Mutating a minibinder against RecR

The target is recombination protein RecR from unclassified Spirochaetota.

Target sequence: MFDINDLITALSKLPGIGKKSASRLTFFLLKNKDISGNLLTILSDVIINIKQCELCGQYTIKNICDLCSNEKRNKNKLCIVEEQNDMNAIEETGSFDGIYHILMGAINPLSGFGPEKLKINELKSRITKESFSEILIATNPTIEGEATFLYLKNIINSLSPSIKISKLATGIPMGGSLEYSDKLTLTKAILTKQYL

Starting binder sequence: SDGEPYDYTPEEKREVRAILREQRELLKEISPEDRRKLRKWYDELKDLFERGYNAMLQLVYIFLLLHDIGRRVGNERAARIARRVLALMRAM

Predicted structure:
Amino acid sequence: MFDINDLITALSKLPGIGKKSASRLTFFLLKNKDISGNLLTILSDVIINIKQCELCGQYTIKNICDLCSNEKRNKNKLCIVEEQNDMNAIEETGSFDGIYHILMGAINPLSGFGPEKLKINELKSRITKESFSEILIATNPTIEGEATFLYLKNIINSLSPSIKISKLATGIPMGGSLEYSDKLTLTKAILTKQYL
Amino acid sequence: SDGEPYDYTPEEKREVRAILREQRELLKEISPEDRRKLRKWYDELKDLFERGYNAMLQLVYIFLLLHDIGRRVGNERAARIARRVLALMRAM
């Protein structure tokens, strides 16, 4: 039998939710049972039925997701991302018409995330079985993401040297000001300036 | 298998060996508690290096651990060495 404190503790395990926020959420759910009843039904159904796409790894109720099975997608272009929300962000731009591979993280030995804990072996299999002409390695612009990028570039070059490898460009955000840009971002933008 | 063939050039191997020695010296500058954990990782990396396991993965681990050391000690020496490792990774 669980009590209110068990619910607070369970919610506090979610990223970005501390003990105080978990308590507020708990009492909100207790006071609004129509909301909490609907949440319980939806959460249970999603957890039971969700699986990962056999090709790209995104969460879906299908064996192969709608994106991977879409005949209008350019199957010669692959975009590698760390997480599904990164894929969603790229999709929202409308700028990419290929298919994806989700690593489920970045390489980080201190947290136990070596290549074997990521979908890298699955990626190797896809590269040897599928006919990609281009791979965009869209890992995040973090230390771990940069290291993961270089590791993947090395693997792809080893497995299929003819594949063109690309990387997301980085720079000062559109609409940003130089005064408020962080030092590293501004330094990189200066060092990689374009001549016209 | 789990590892790729060792593929450092002789020049790269000499540079990585020097980097590993410098990384070990940097470990002496962190707290004893943190040093114990990071020293275990350094010893594992050195063993992998001597056995020639997957040069790129070794460089990735060396790079990430140097950044972790630099963050803990606030040391420009760790950052300088990390840039050397990054240059090796980009050349491969």
């Amino acid at each position: 039998m669980f009590d209110i404190n068990d619910l607070i503790t369970a919610l506090s395990k979610l990223p970005g939710i501390g003990k105080k926020s978990a308590s507020r959420l708990t009492f909100f759910l207790l006071k609004n049972k129509d909301i909490s009843g609907n949440l319980l039904t939806i959460l249970s159904d999603v957890i039971i039925n969700i699986k990962q796409c056999e090709l790209c790894g995104q969460y879906t109720i299908k064996n192969i997701c709608d994106l991977c099975s879409n005949e209008k997608r350019n199957k010669n272009k692959l975009c590698i991302v760390e997480e599904q929300n990164d894929m969603n962000a790229i999709e929202e731009t409308g700028s990419f018409d290929g298919i994806y591979h989700i690593l489920m993280g970045a390489i980080n030995p201190l947290s136990g995330f070596g290549p074997e804990k990521l979908k890298i072996n699955e990626l190797k299999s896809r590269i040897t079985k599928e006919s990609f002409s281009e791979i965009l390695i869209a890992t995040n612009p973090t230390i771990e993401g940069e290291a993961t990028f270089l590791y993947l570039k090395n693997i792809i070059n080893s497995l299929s040297p003819s594949i063109k490898i690309s990387k997301l460009a980085t720079g000062i955000p559109m609409g940003g000001s130089l005064e408020y840009s962080d030092k590293l971002t501004l330094t990189k933008a200066i060092l990689t300036k374009q001549y016209l | 298998s789990d590892g790729e063939p060792y593929d450092y050039t002789p020049e790269e191997k000499r540079e990585v060996r020097a980097i590993l020695r410098e990384q070990r010296e940097l470990l002496k500058e962190i707290s004893p508690e943190d040093r114990r954990k990071l020293r275990k990782w350094y010893d594992e990396l050195k063993d992998l290096f001597e056995r020639g396991y997957n040069a790129m993965l070794q460089l990735v681990y060396i790079f990430l651990l140097l950044h972790d050391i630099g963050r803990r000690v606030g040391n420009e020496r760790a950052a300088r060495i990390a840039r050397r490792v990054l240059a090796l990774m980009r050349a491969m």

All structures and binding effects described here are computed predictions, and none has been measured.

Variant 1 introduces K40E in the binder's helix 2 and A79S in helix 4, and computed binding goes up sharply. Neither position holds a steady target contact before or after. Elsewhere, binder N54 gains a hydrogen bond to target N154, and binder L65 replaces W41 against target P109. The effect seems indirect and cannot be assigned to either mutation alone. Both carry forward in the current lead.

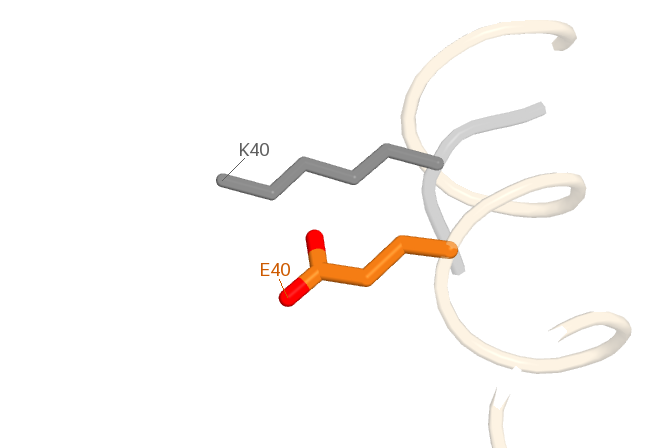
K40E, with the old binder laid onto the new pose and no target residue near enough to draw; close-ups show old side chains in gray, new ones in orange and target residues in blue. In every panel, a dashed line is a polar contact in that particular model; the text counts only contacts that most of the models share.

Variant 2, V60L in helix 3 with M89I in helix 4, comes out far behind in the prediction. The longer leucine keeps target Y151 but trades I107 for A147. Isoleucine keeps target L150 and loses methionine's contact with A147, as does binder F63. Both swaps stay hydrophobic, so shape probably matters here.

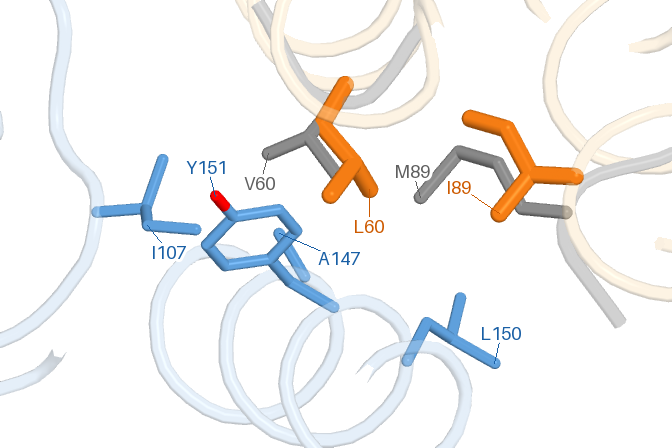
V60L and M89I beside target I107, A147, L150 and Y151.

Variant 3 pairs V60I with R90Y in helix 4 and is less likely to bind, by the model. Position 60 again shifts from target I107 to A147. Arginine's salt bridge to target E146 becomes a hydrogen bond from neutral tyrosine, and binder M56, F63 and L64 each lose some packing. Either the missing charge or the altered fit could be responsible.

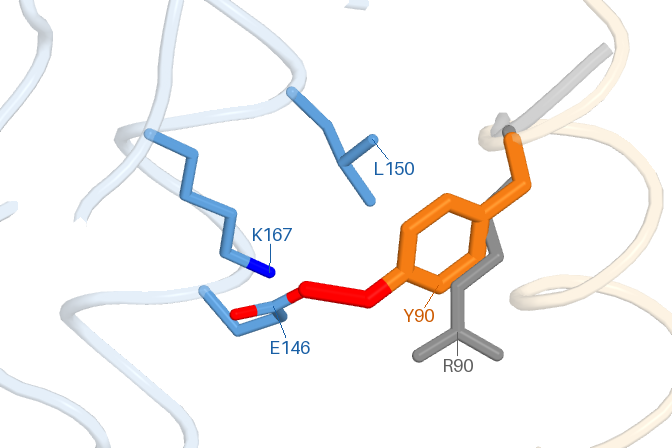
R90Y with target E146, L150 and K167.

Variant 4 makes M56V and L64V, both in helix 3, and is predicted to diminish binding greatly. In the current lead, M56 lies against target L150, Y151 and N154, while L64 nestles among target I107, P109, I143, E144 and A147. Valine may be too short for these sites, though the model cannot place this variant reliably.

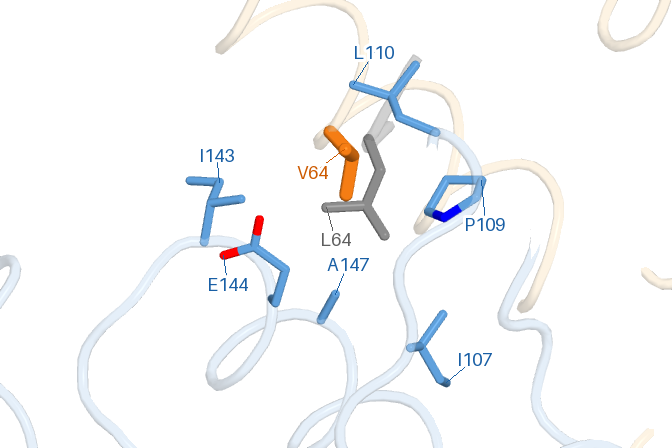
L64V among target I107, P109, I143, E144 and A147.

Variant 5 combines M56V with D68E, also in helix 3, and is far inferior by the score. Besides shortening the methionine, it lengthens the acidic side chain that rests on target L110. Its binding arrangement is uncertain. M56V is now a suspect, but it has not been tested alone.

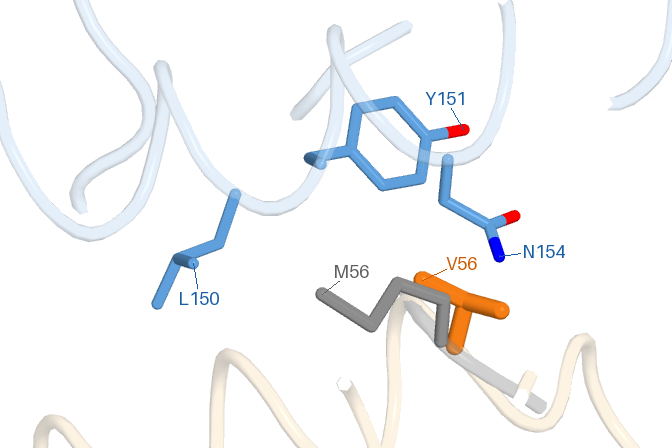
M56V near target L150, Y151 and N154.

With Y61V and D68E in variant 6, computed binding drops steeply. Y61, in helix 3, covers target I107, P109 and P115 in the current lead. Aromatic rings pack well against proline, and valine offers much less surface. With no dependable pose, however, and D68E also present, the cause stays open.

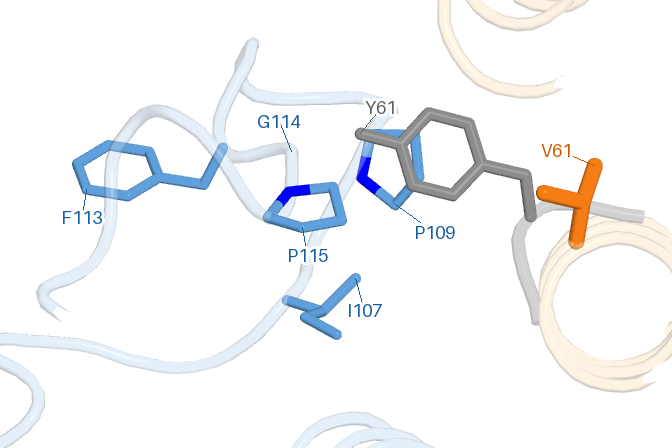
Y61V facing target I107, P109 and P115.

Variant 7 carries L48R in helix 2 and M56F, and the model finds it much less likely to bind. No trustworthy complex emerges. L48 has no steady target contact, so a charge there might disturb the binder's own fold. A rigid phenylalanine might also fit target L150, Y151 and N154 less readily than flexible methionine.

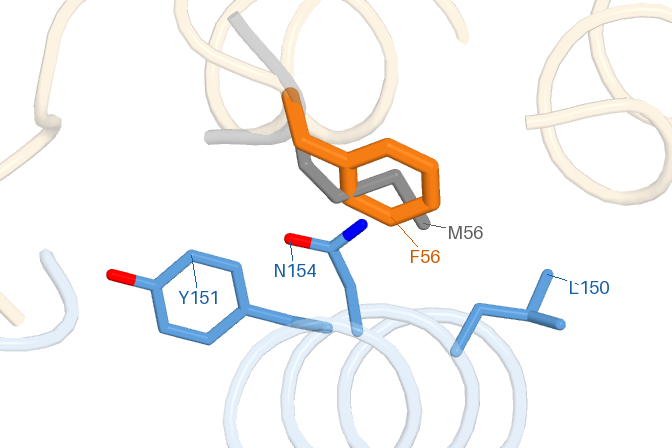
M56F beside target L150, Y151 and N154.

Variant 8, with N54S in a loop and L57N in helix 3, falls far behind in the prediction. The shorter serine loses the hydrogen bond to target N154. N57 still meets target P115 and Y151, but presents a polar amide to rings that leucine covered with hydrocarbon. Both changes plausibly cost something.

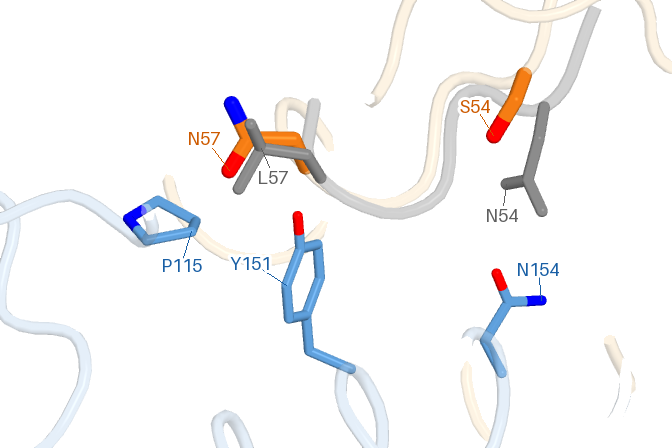
L57N and N54S with target P115, Y151 and N154.

L57I and M89F make up variant 9, which is far inferior by the score. Isoleucine moves the side-chain branch nearer the backbone where L57 meets target P115 and Y151, and phenylalanine adds a stiff ring where M89 meets target A147 and L150. Poor fit is possible, but the pose is too uncertain to show it.

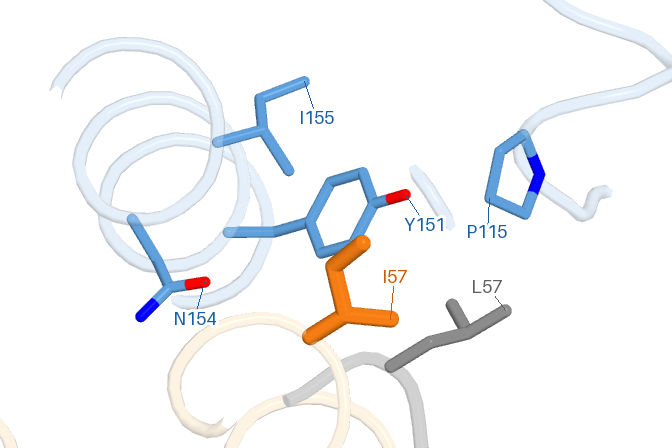
L57I, laid onto the earlier design's pose, near target P115, Y151, N154 and I155.

Variant 10 joins V60L to R90H, and computed binding goes down heavily. Leucine adds target A147 to valine's contacts, while binder L64 loses target I107 and binder M89 loses target A147. Histidine keeps target L150 and reaches L191, but only hydrogen-bonds to E146. Being mostly neutral, it probably cannot replace the salt bridge.

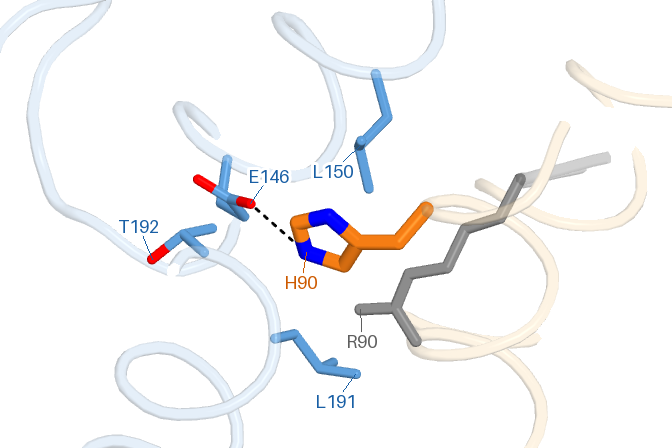
R90H with target E146, L150, L191 and T192.

In variant 11, V60R and R90W are predicted to diminish binding severely. Arginine brings a long, charged chain to valine's hydrophobic site by target I107 and Y151, and tryptophan removes the positive partner of target E146. Either could be harmful, though the model settles on no reliable complex.

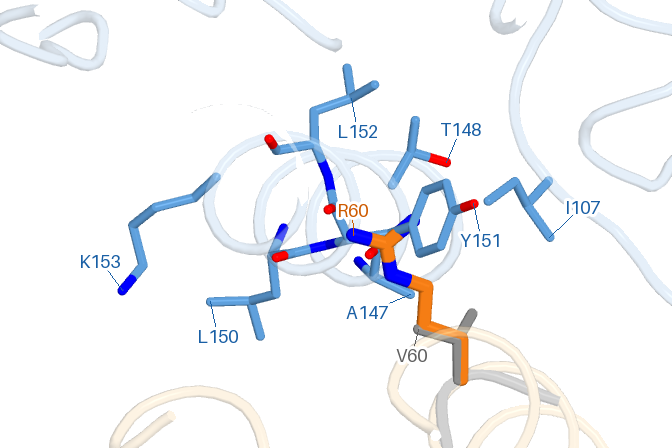
V60R, laid onto the earlier design's pose, among target I107, A147, L150 and Y151.

Variant 12 has V60M and L64H and is much less likely to bind, by the model. Methionine adds a contact with target A147. Histidine keeps target P109 and E144 but gives up I107, I143 and A147. Binder R71 gains a salt bridge to target E144, which apparently does not offset the lost hydrophobic packing.

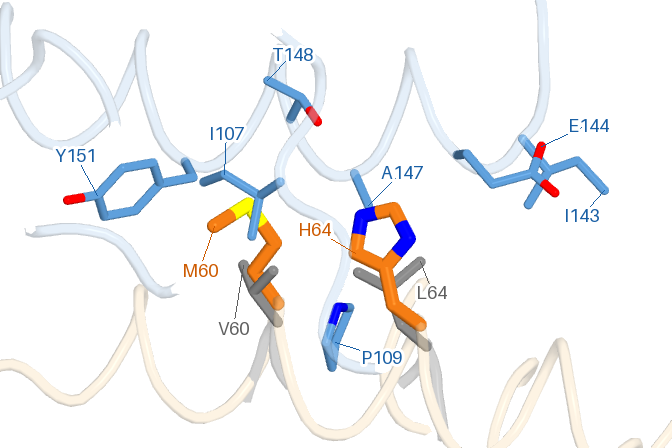
L64H and V60M among target I107, P109, I143, E144, A147 and Y151.

Variant 13 places Y61R and F63Y in helix 3 and comes out about level in the prediction. R61 retains only target P109, while Y63 keeps phenylalanine's contacts with target I143 and A147. A ring at 61 therefore seems dispensable in this pairing, perhaps because arginine's long stem can still cover the proline. Neither mutation is kept.

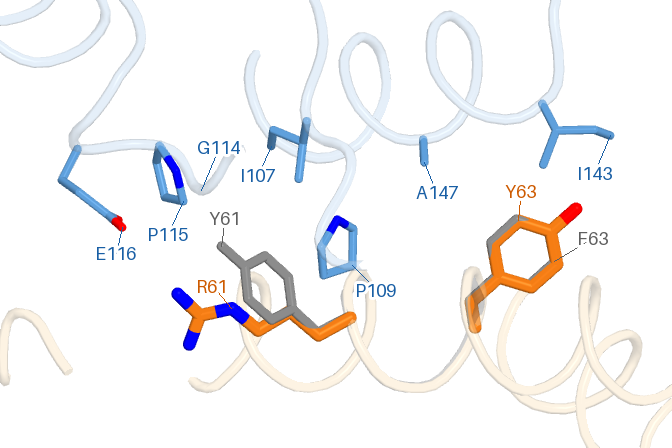
Y61R and F63Y with target I107, P109, P115, I143 and A147.

Variant 14, L65M and D68G in helix 3, is inferior by the score, and by a wide margin. Position 65 lets go of target P109 and position 68 of target L110, although binder W41 picks up the latter. Glycine has no side chain to pack and may also loosen the helix.

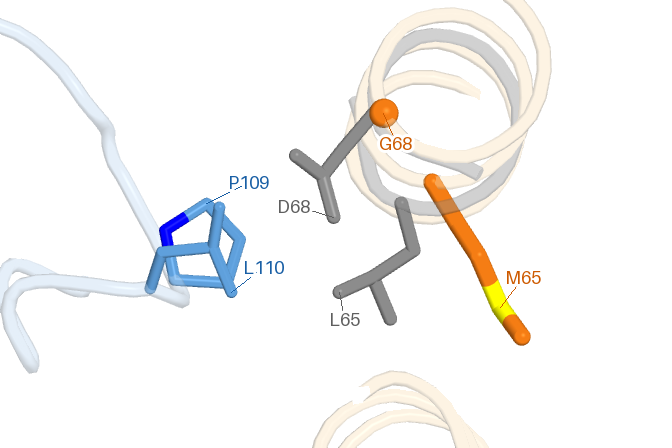
L65M and D68G beside target P109 and L110.

Variant 15 brings R24E in helix 1 and Y42R in helix 2, and is predicted to boost binding. Neither site touches the target steadily, before or after. The backbone of binder M92 gains a hydrogen bond to target N154, binder W41 replaces L65 on target P109, and binder V60 and L64 leave target I107. These mixed shifts do not clearly explain the gain. Both mutations join the current lead.

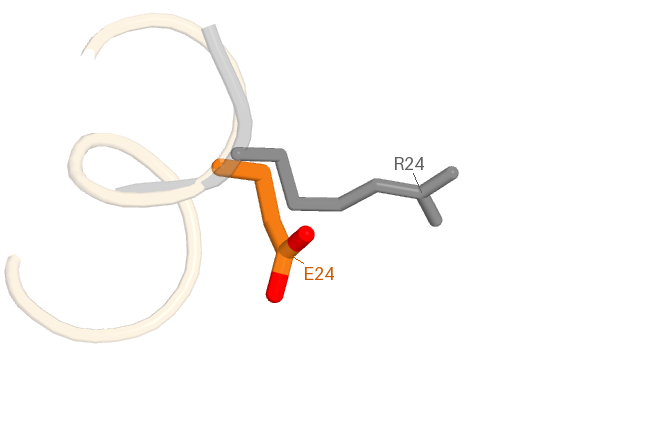
R24E, with no target residue near enough to draw.

Variant 16 adds Y6R, in a loop, and L64I, and lands far behind the current lead in the prediction. Y6 only grazes target N154, and arginine makes no lasting contact. I64 keeps target P109 and A147 but swaps I143 and E144 for N108 and L110. Binder N54 also loses its hydrogen bond to target N154, suggesting that the binder sits differently.

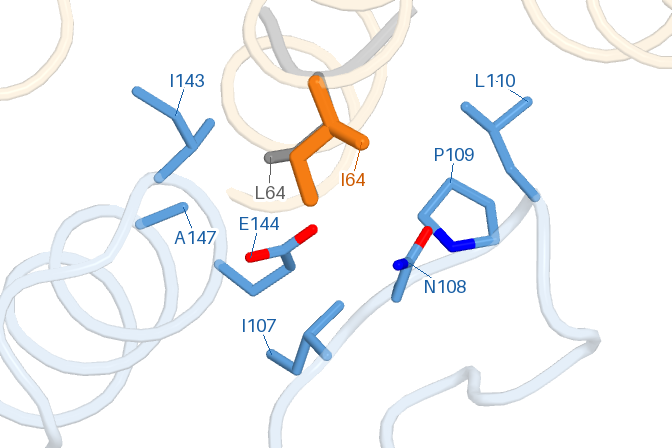
L64I among target N108, P109, L110, I143, E144 and A147.

With Y61H and R90Y in variant 17, computed binding goes down. Histidine keeps target P109 but loses I107. Tyrosine spreads over target E146, L150, L191 and T192, yet the salt bridge again becomes a hydrogen bond, and binder M92 loses its bond to target N154. The extra packing does not appear to repay these losses.

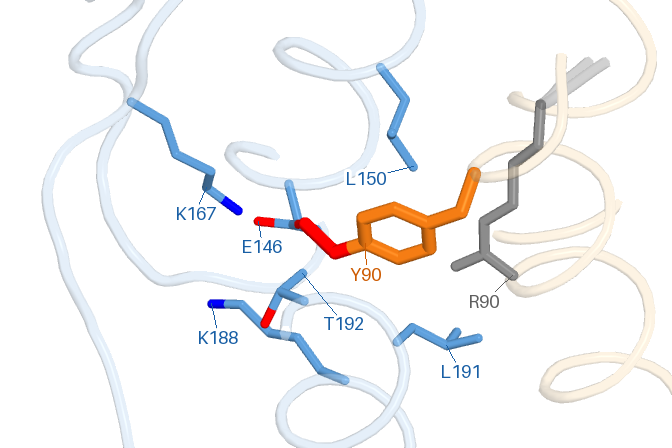
R90Y with target E146, L150, L191 and T192.

The best design overall is variant 15, which carries R24E, K40E, Y42R and A79S and comes out far ahead of the start in the prediction.

Final binder sequence: SDGEPYDYTPEEKREVRAILREQEELLKEISPEDRRKLREWRDELKDLFERGYNAMLQLVYIFLLLHDIGRRVGNERASRIARRVLALMRAM

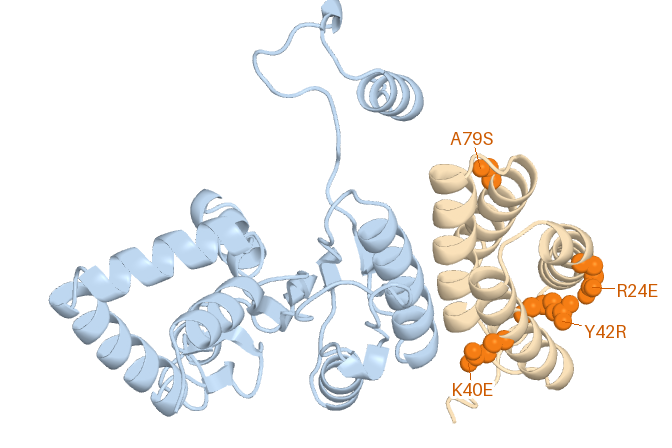
The final complex, with the target in pale blue, the binder in pale orange and side chains that differ from the start as orange spheres.

The predictions favor a closely fitted, mostly hydrophobic face on binder helix 3. In the confidently modelled final interface, L64 sits against target P109, I143, E144 and A147, M56 against target L150, Y151 and N154, and L57 against target P115 and Y151. Binder F63 and H67 cover target I143, binder W41 and Y61 meet target P109, and binder M89 spans target A147 and L150. Leucine at 57 and 64, methionine at 56 and 89, and a small valine at 60 are the favored choices, while arginine at 61 with tyrosine at 63 is tolerated.

Around that face, the predictions favor a positive R90 opposite target E146, D68 against target L110, and hydrogen bonds to target N154 from binder N54 and the M92 backbone. They disfavor variants that shorten, enlarge or rebranch the central aliphatic side chains, make them polar, or remove the charge at 90. Mutations always come in pairs here, so these preferences for single positions are inferences. Both predicted gains leave the contacting side chains intact and change only positions with no steady target contact.